A phenylalanine on a loop of the target, a STAS domain-containing protein from Micromonosporaceae, marked a site otherwise built mostly from helices. Every structure and binding effect described here was computed, not measured.

Target: MVPENSKCVVTIVARDDRTVWMRLLGALDIDADPVLAAAVTRLSELAPRAVVLDLAGVTFAGATLCHFLVRTRTTVPGASILIRNASPQVQFVMTATGIDGLVVDGVERLPRSAG

Starting design, an 80-residue minibinder: SFKTEEEVVREIRRRFKEGRITYEEAARIVLRFLREERGVSEEELRRLEKKMRVIEKNSKDIFEEADYLIALFEVYVMRQ

A model of the two together, with the target as the first chain:
Amino acid sequence: MVPENSKCVVTIVARDDRTVWMRLLGALDIDADPVLAAAVTRLSELAPRAVVLDLAGVTFAGATLCHFLVRTRTTVPGASILIRNASPQVQFVMTATGIDGLVVDGVERLPRSAG
Amino acid sequence: SFKTEEEVVREIRRRFKEGRITYEEAARIVLRFLREERGVSEEELRRLEKKMRVIEKNSKDIFEEADYLIALFEVYVMRQ
Repeated sequence: MVPENSKCVVTIVARDDRTVWMRLLGALDIDADPVLAAAVTRLSELAPRAVVLDLAGVTFAGATLCHFLVRTRTTVPGASILIRNASPQVQFVMTATGIDGLVVDGVERLPRSAG
Repeated sequence: SFKTEEEVVREIRRRFKEGRITYEEAARIVLRFLREERGVSEEELRRLEKKMRVIEKNSKDIFEEADYLIALFEVYVMRQ
């Protein structure tokens, strides 16, 4: 069984001298690992003080997201990692694994939609 | 017998992809590796087992179960 979702796309949607705003789209499964590894390399080159990850368009997250967060923390030291628009399932995996307390400096939830 | 975390993850992924393992069996492989190859205490193994049950209850299918189990394992190892 595989997720129904599209390929992972990572976009830097904004940046300044201190902060990179990065949007992740699609399924963050094992197939996304090369794209996310490239994103970590790009972040290390920019050496920001903060990385804001927008997950509104993420359709699946699990082990690959956790790996990306850890590599970002270790490769871009001193940067705050802030997560925006985490869906309930993204919040669940982050809480269940403990990654949210290990390498993440803030999490904002995706607003709920009625129906 | 497994010697590294990467070997465990690779084999579990392979067996799930082939449909030849249940979540409970994969969880036991992880716990056995941690006990036997990493010397993790029974107290800590019980805490991980509780998290594994939470994952099983809150996953919508075997794909999520497998991926979240692997995530739990890898995050635990990274903490050590």

That phenylalanine was target F60. The binder met the site mainly through its fourth helix, with further contacts from its first and third.

## Variant 1: K51E and D67H

It seemed that K51E and D67H left predicted affinity far lower. Binder D67, on helix 4, had rested against target F60 and G62 and hydrogen-bonded to the backbone of A63, while binder K51, on helix 3, only grazed target A96. No reliable pose emerged. Histidine may have broken the hydrogen bond, although the charge reversal could also have contributed.

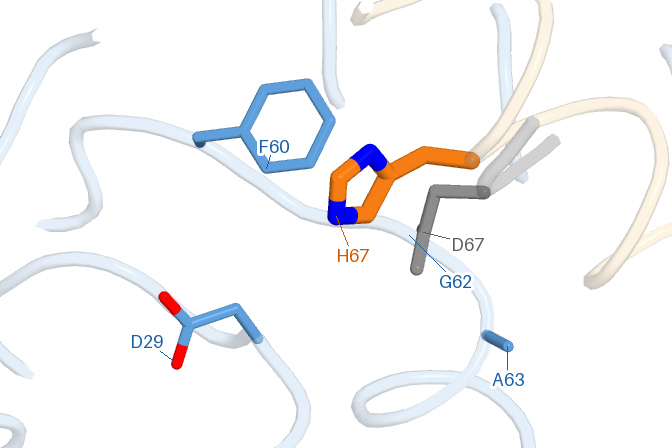
D67H near target D29, F60, G62 and A63, with the old side chain gray, the new one orange and target residues blue. Dashes in these pictures mark polar contacts in a single prediction; the discussion ignores those that don't recur across predictions.

## Variant 2: R13F and I70V

When R13F and I70V were introduced, the prediction was much looser binding. Binder R13, on helix 1, had leaned on target I30, whereas phenylalanine found no lasting contact. On helix 4, the new valine sat against target A63, which isoleucine had only brushed, and binder M78 reached target V103. The loss on helix 1 possibly outweighed these gains.

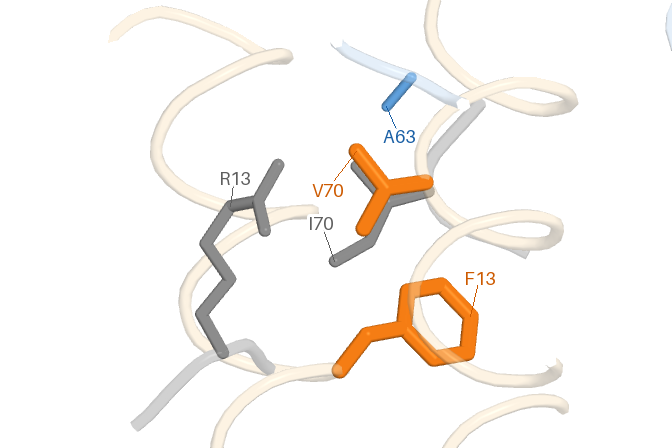
R13F and I70V with target A63, the old binder laid onto the new pose.

## Variant 3: K51F and Y68R

With K51F and Y68R, modelled association deteriorated sharply. Binder Y68, on helix 4, had spanned target F60, G62, F92 and V93, and the variant could not be placed with confidence. Arginine probably suited this nonpolar patch poorly, though its effect was not separated from that of K51F.

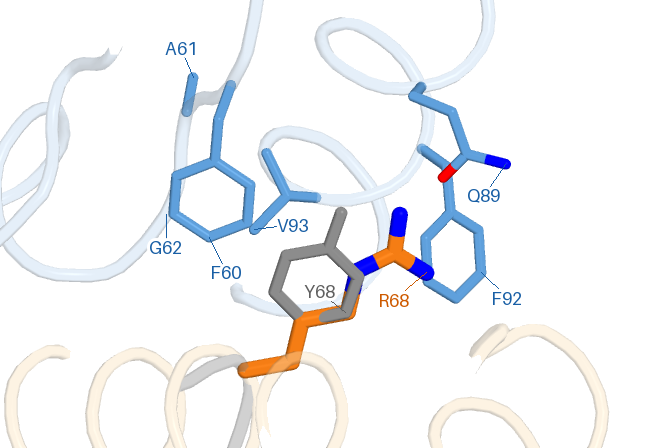
Y68R laid onto the earlier pose, near target F60, G62, F92 and V93.

## Variant 4: F63M and I70E

F63M and I70E appeared to leave computed affinity much lower. Binder F63 had made no steady target contact, and binder I70 had only skimmed target A63, so contacts did not explain why the pose became uncertain. These helix 4 residues may have supported the binder's own fold.

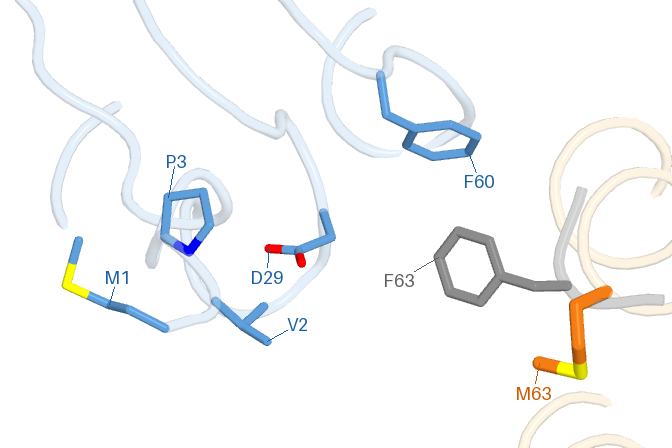
F63M with target M1, V2, P3, D29 and F60.

## Variant 5: D61S and Y68N

Introducing D61S and Y68N gave far looser predicted binding. Asparagine merely grazed target A61, G62 and V93, apparently too small to bridge the two target phenylalanines as tyrosine had. Binder loop position 61 also lost a faint contact with target M1.

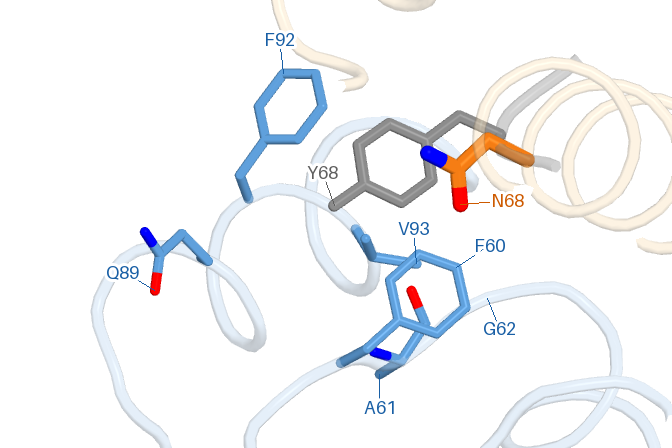
Y68N among target F60, A61, G62, F92 and V93.

## Variant 6: I55T and E74N

With I55T and E74N, predicted association fell steeply. Binder I55, on helix 3, had lightly touched target F92 and A96, as binder E74, on helix 4, had touched target A63. Such marginal contacts did not account for the absence of a dependable pose.

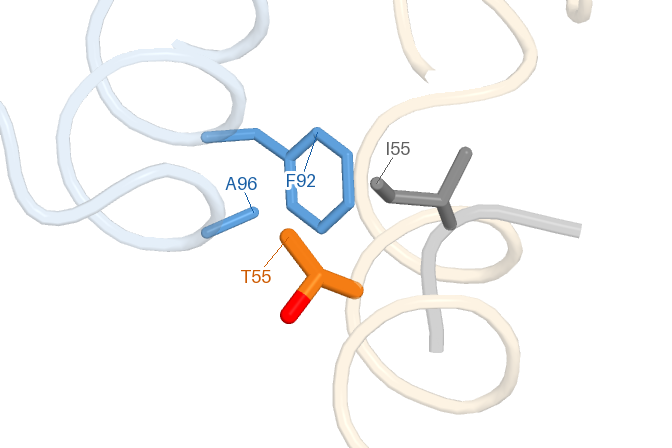
I55T laid onto the earlier pose, beside target F92 and A96.

## Variant 7: N58T and A71P

It seemed that N58T and A71P left expected affinity far lower. Binder N58, on helix 3, had met target F92, and binder A71 had fitted against target A63. No trustworthy pose remained. Proline lacks the backbone hydrogen that helices use for bonding, so it plausibly distorted helix 4, although N58T may have shared the blame.

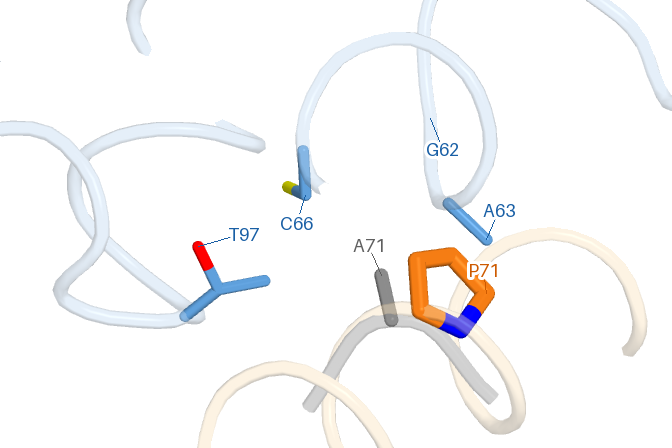
A71P laid onto the earlier pose, near target G62, A63, C66 and T97.

## Variant 8: D67L and L72F

Once D67L and L72F were introduced, modelled binding was much looser, and the binder's placement was uncertain. Leucine could not reproduce the aspartate's hydrogen bond to target A63. Phenylalanine may also have crowded target T97, where binder L72 had rested.

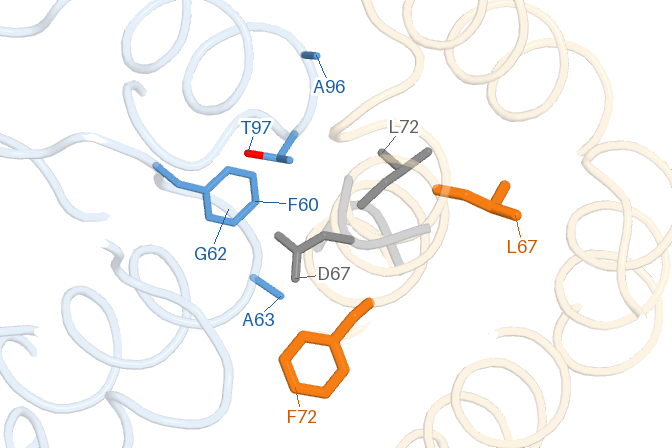
D67L and L72F laid onto the earlier pose, near target F60, A63 and T97.

## Variant 9: V30I and E74L

With V30I and E74L, predicted association improved. Where glutamate had only brushed target A63, leucine lay against target C66, H67 and V70, suggesting that this face of the target helix preferred a nonpolar partner. Binder position 30, on helix 2, had no lasting target contact before or after, though an indirect effect remained possible. Both changes were carried forward, replacing the start as the best design so far.

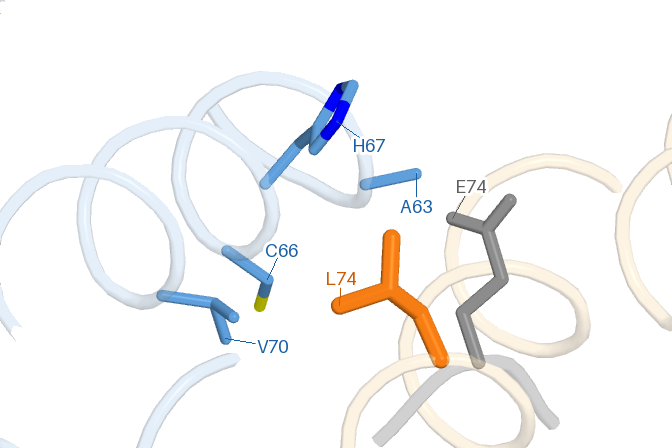
E74L beside target A63, C66, H67 and V70.

## Variant 10: L74I and M78F

L74I and M78F appeared to leave computed affinity higher. Isoleucine kept only target H67 of leucine's partners. Further along helix 4, phenylalanine retained methionine's contacts with target V70, L102 and V103 but lost target T74. Contacts alone did not explain the gain, although a rigid ring might have fitted that hydrophobic patch better than a flexible chain. Both changes joined the best design so far.

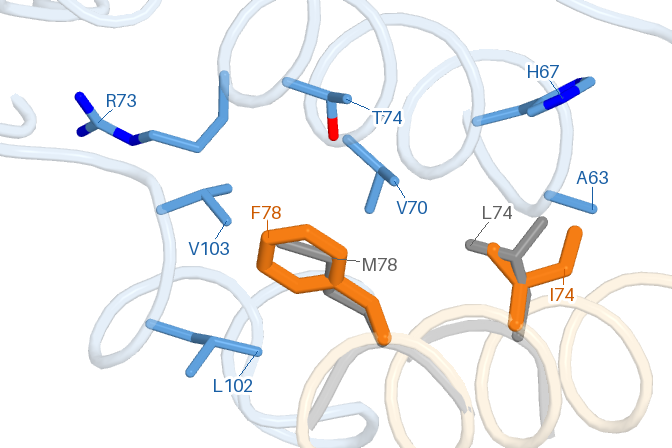
L74I and M78F near target H67, V70, T74, L102 and V103.

## Variant 11: K51E and L72A

Introducing K51E and L72A gave far looser predicted binding, with no reliable pose. Alanine was probably too short to cover target T97 as leucine had. However, K51E, which replaced a lysine grazing target A96 and T97, had now featured in two large losses and could not be cleared.

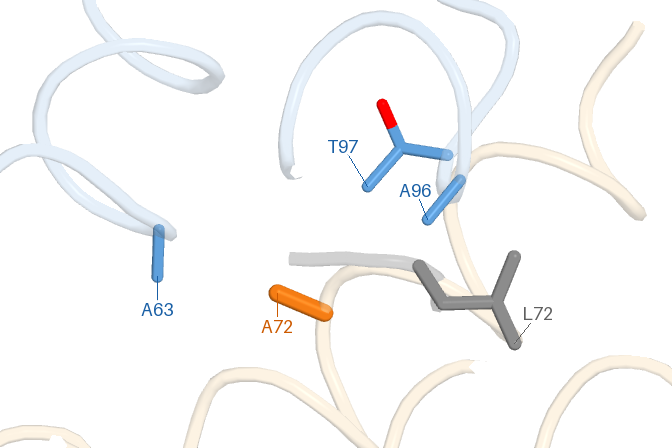
L72A laid onto the earlier pose, near target A63, A96 and T97.

## Variant 12: D67M and Y68M

With D67M and Y68M, modelled association deteriorated greatly, leaving no convincing pose. In the best design so far, both binder residues lay against target F60 and G62, with D67 hydrogen-bonded to the target A63 backbone and Y68 to target Q89. Methionines presumably replaced neither these bonds nor the flat ring.

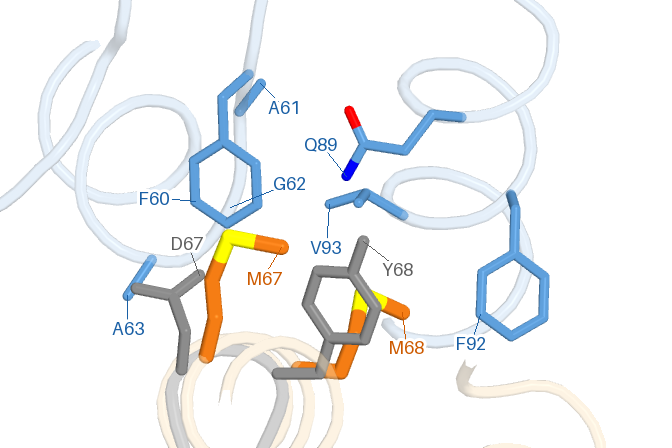
D67M and Y68M near target F60, G62, A63, Q89 and F92.

## Variant 13: K51R and Q80N

It seemed that K51R and Q80N left predicted affinity about where it was. Arginine turned lysine's light touch into a hydrogen bond with the backbone of target A96, while the binder's terminal position 80 still made no steady contact. Competition from water may have offset the new bond. Neither change was kept.

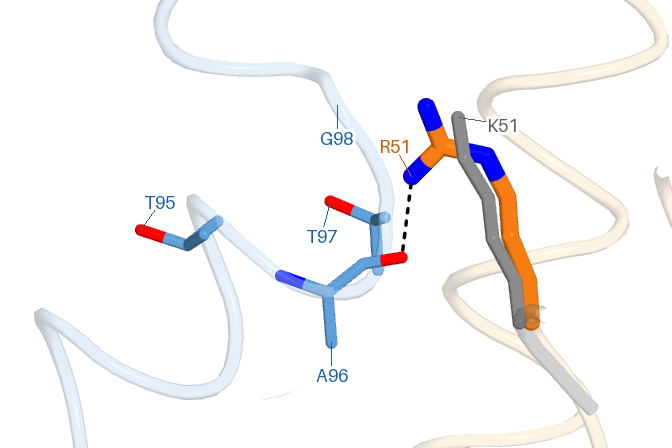
K51R beside target T95, A96, T97 and G98.

## Variant 14: K51I and F78L

When K51I and F78L were introduced, computed binding was looser. Leucine held target V70 and L102 but no longer reached V103, consistent with that patch favoring a larger side chain. Binder I51 grazed only target A96, and losing lysine's charge may also have mattered.

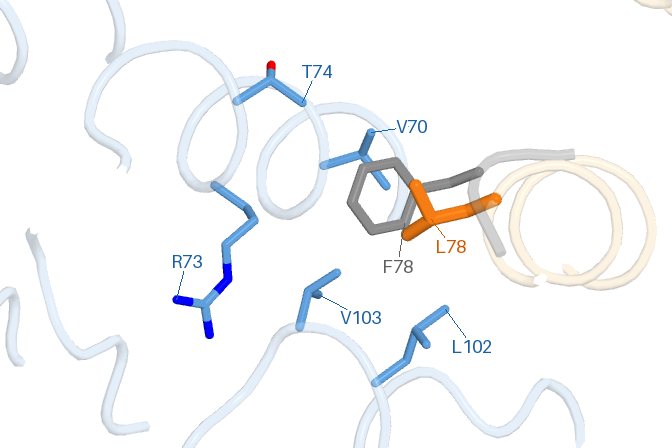
F78L near target V70, L102 and V103.

## Variant 15: V54M and Y68Q

With V54M and Y68Q, predicted association deteriorated. Glutamine retained target F92 and V93 but lost F60, G62 and the hydrogen bond to Q89. On helix 3, binder position 54 traded target F92 for A96. Poorer coverage of the two target phenylalanines was a plausible cause.

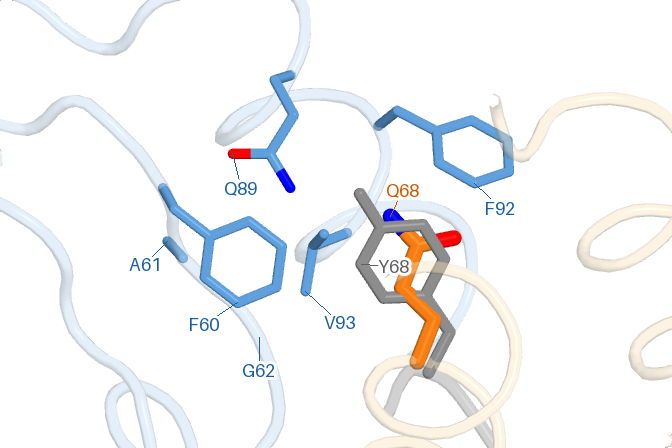
Y68Q among target F60, G62, Q89, F92 and V93.

## Variant 16: N58R and F63E

N58R and F63E appeared to leave expected affinity roughly unchanged. Arginine lay against target F92 as asparagine had, while glutamate lost the contact that binder F63 now made with target F60. That contact seemed dispensable, unless arginine compensated. Neither change was kept.

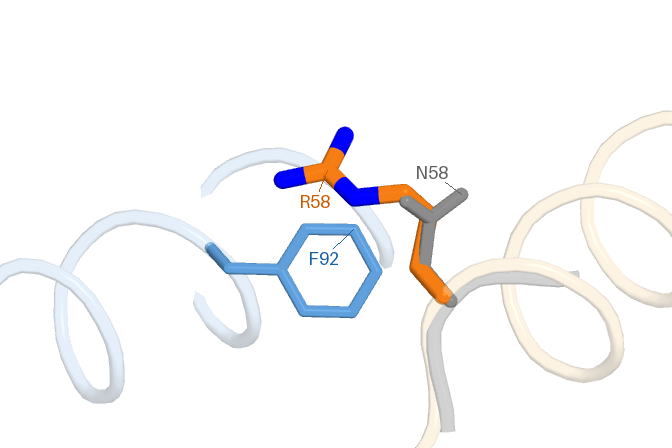
N58R beside target F92.

## The resulting design

The best design overall was variant 10, which differed from the start by V30I, E74I and M78F.

Final design: SFKTEEEVVREIRRRFKEGRITYEEAARIILRFLREERGVSEEELRRLEKKMRVIEKNSKDIFEEADYLIALFIVYVFRQ

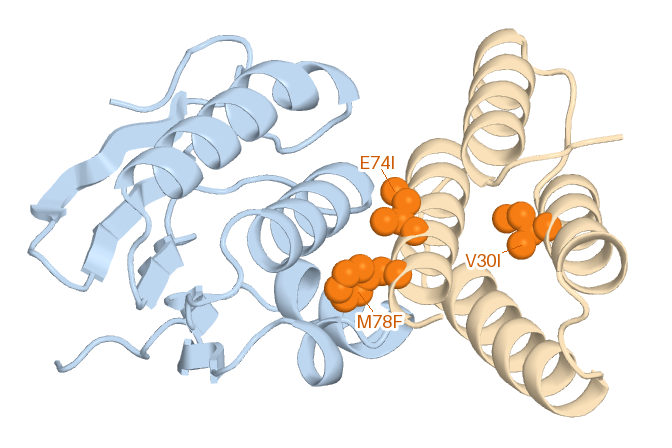
The final complex, with the target pale blue, the binder pale orange and side chains differing from the start as orange spheres.

The predictions favored an interface carried by binder helix 4. At one end, they favored aspartate at position 67, bonding to the target A63 backbone, and tyrosine at 68, bridging target F60 and F92 and bonding to Q89. In the middle, the best design kept a small A71 against target A63, L72 against target T97, and V75 against target C66, T97 and I99. Further along, the predictions favored a branched nonpolar side chain at binder position 74 and an aromatic ring at 78, over target V70, L102 and V103. Binder R13, V54, N58 and R79 supplied flanking contacts.

Because changes came in pairs, these preferences remained inferences. The predictions argued against replacing binder D67, Y68 or L72, shrinking F78, putting proline inside helix 4, or placing glutamate at binder positions 51 or 70.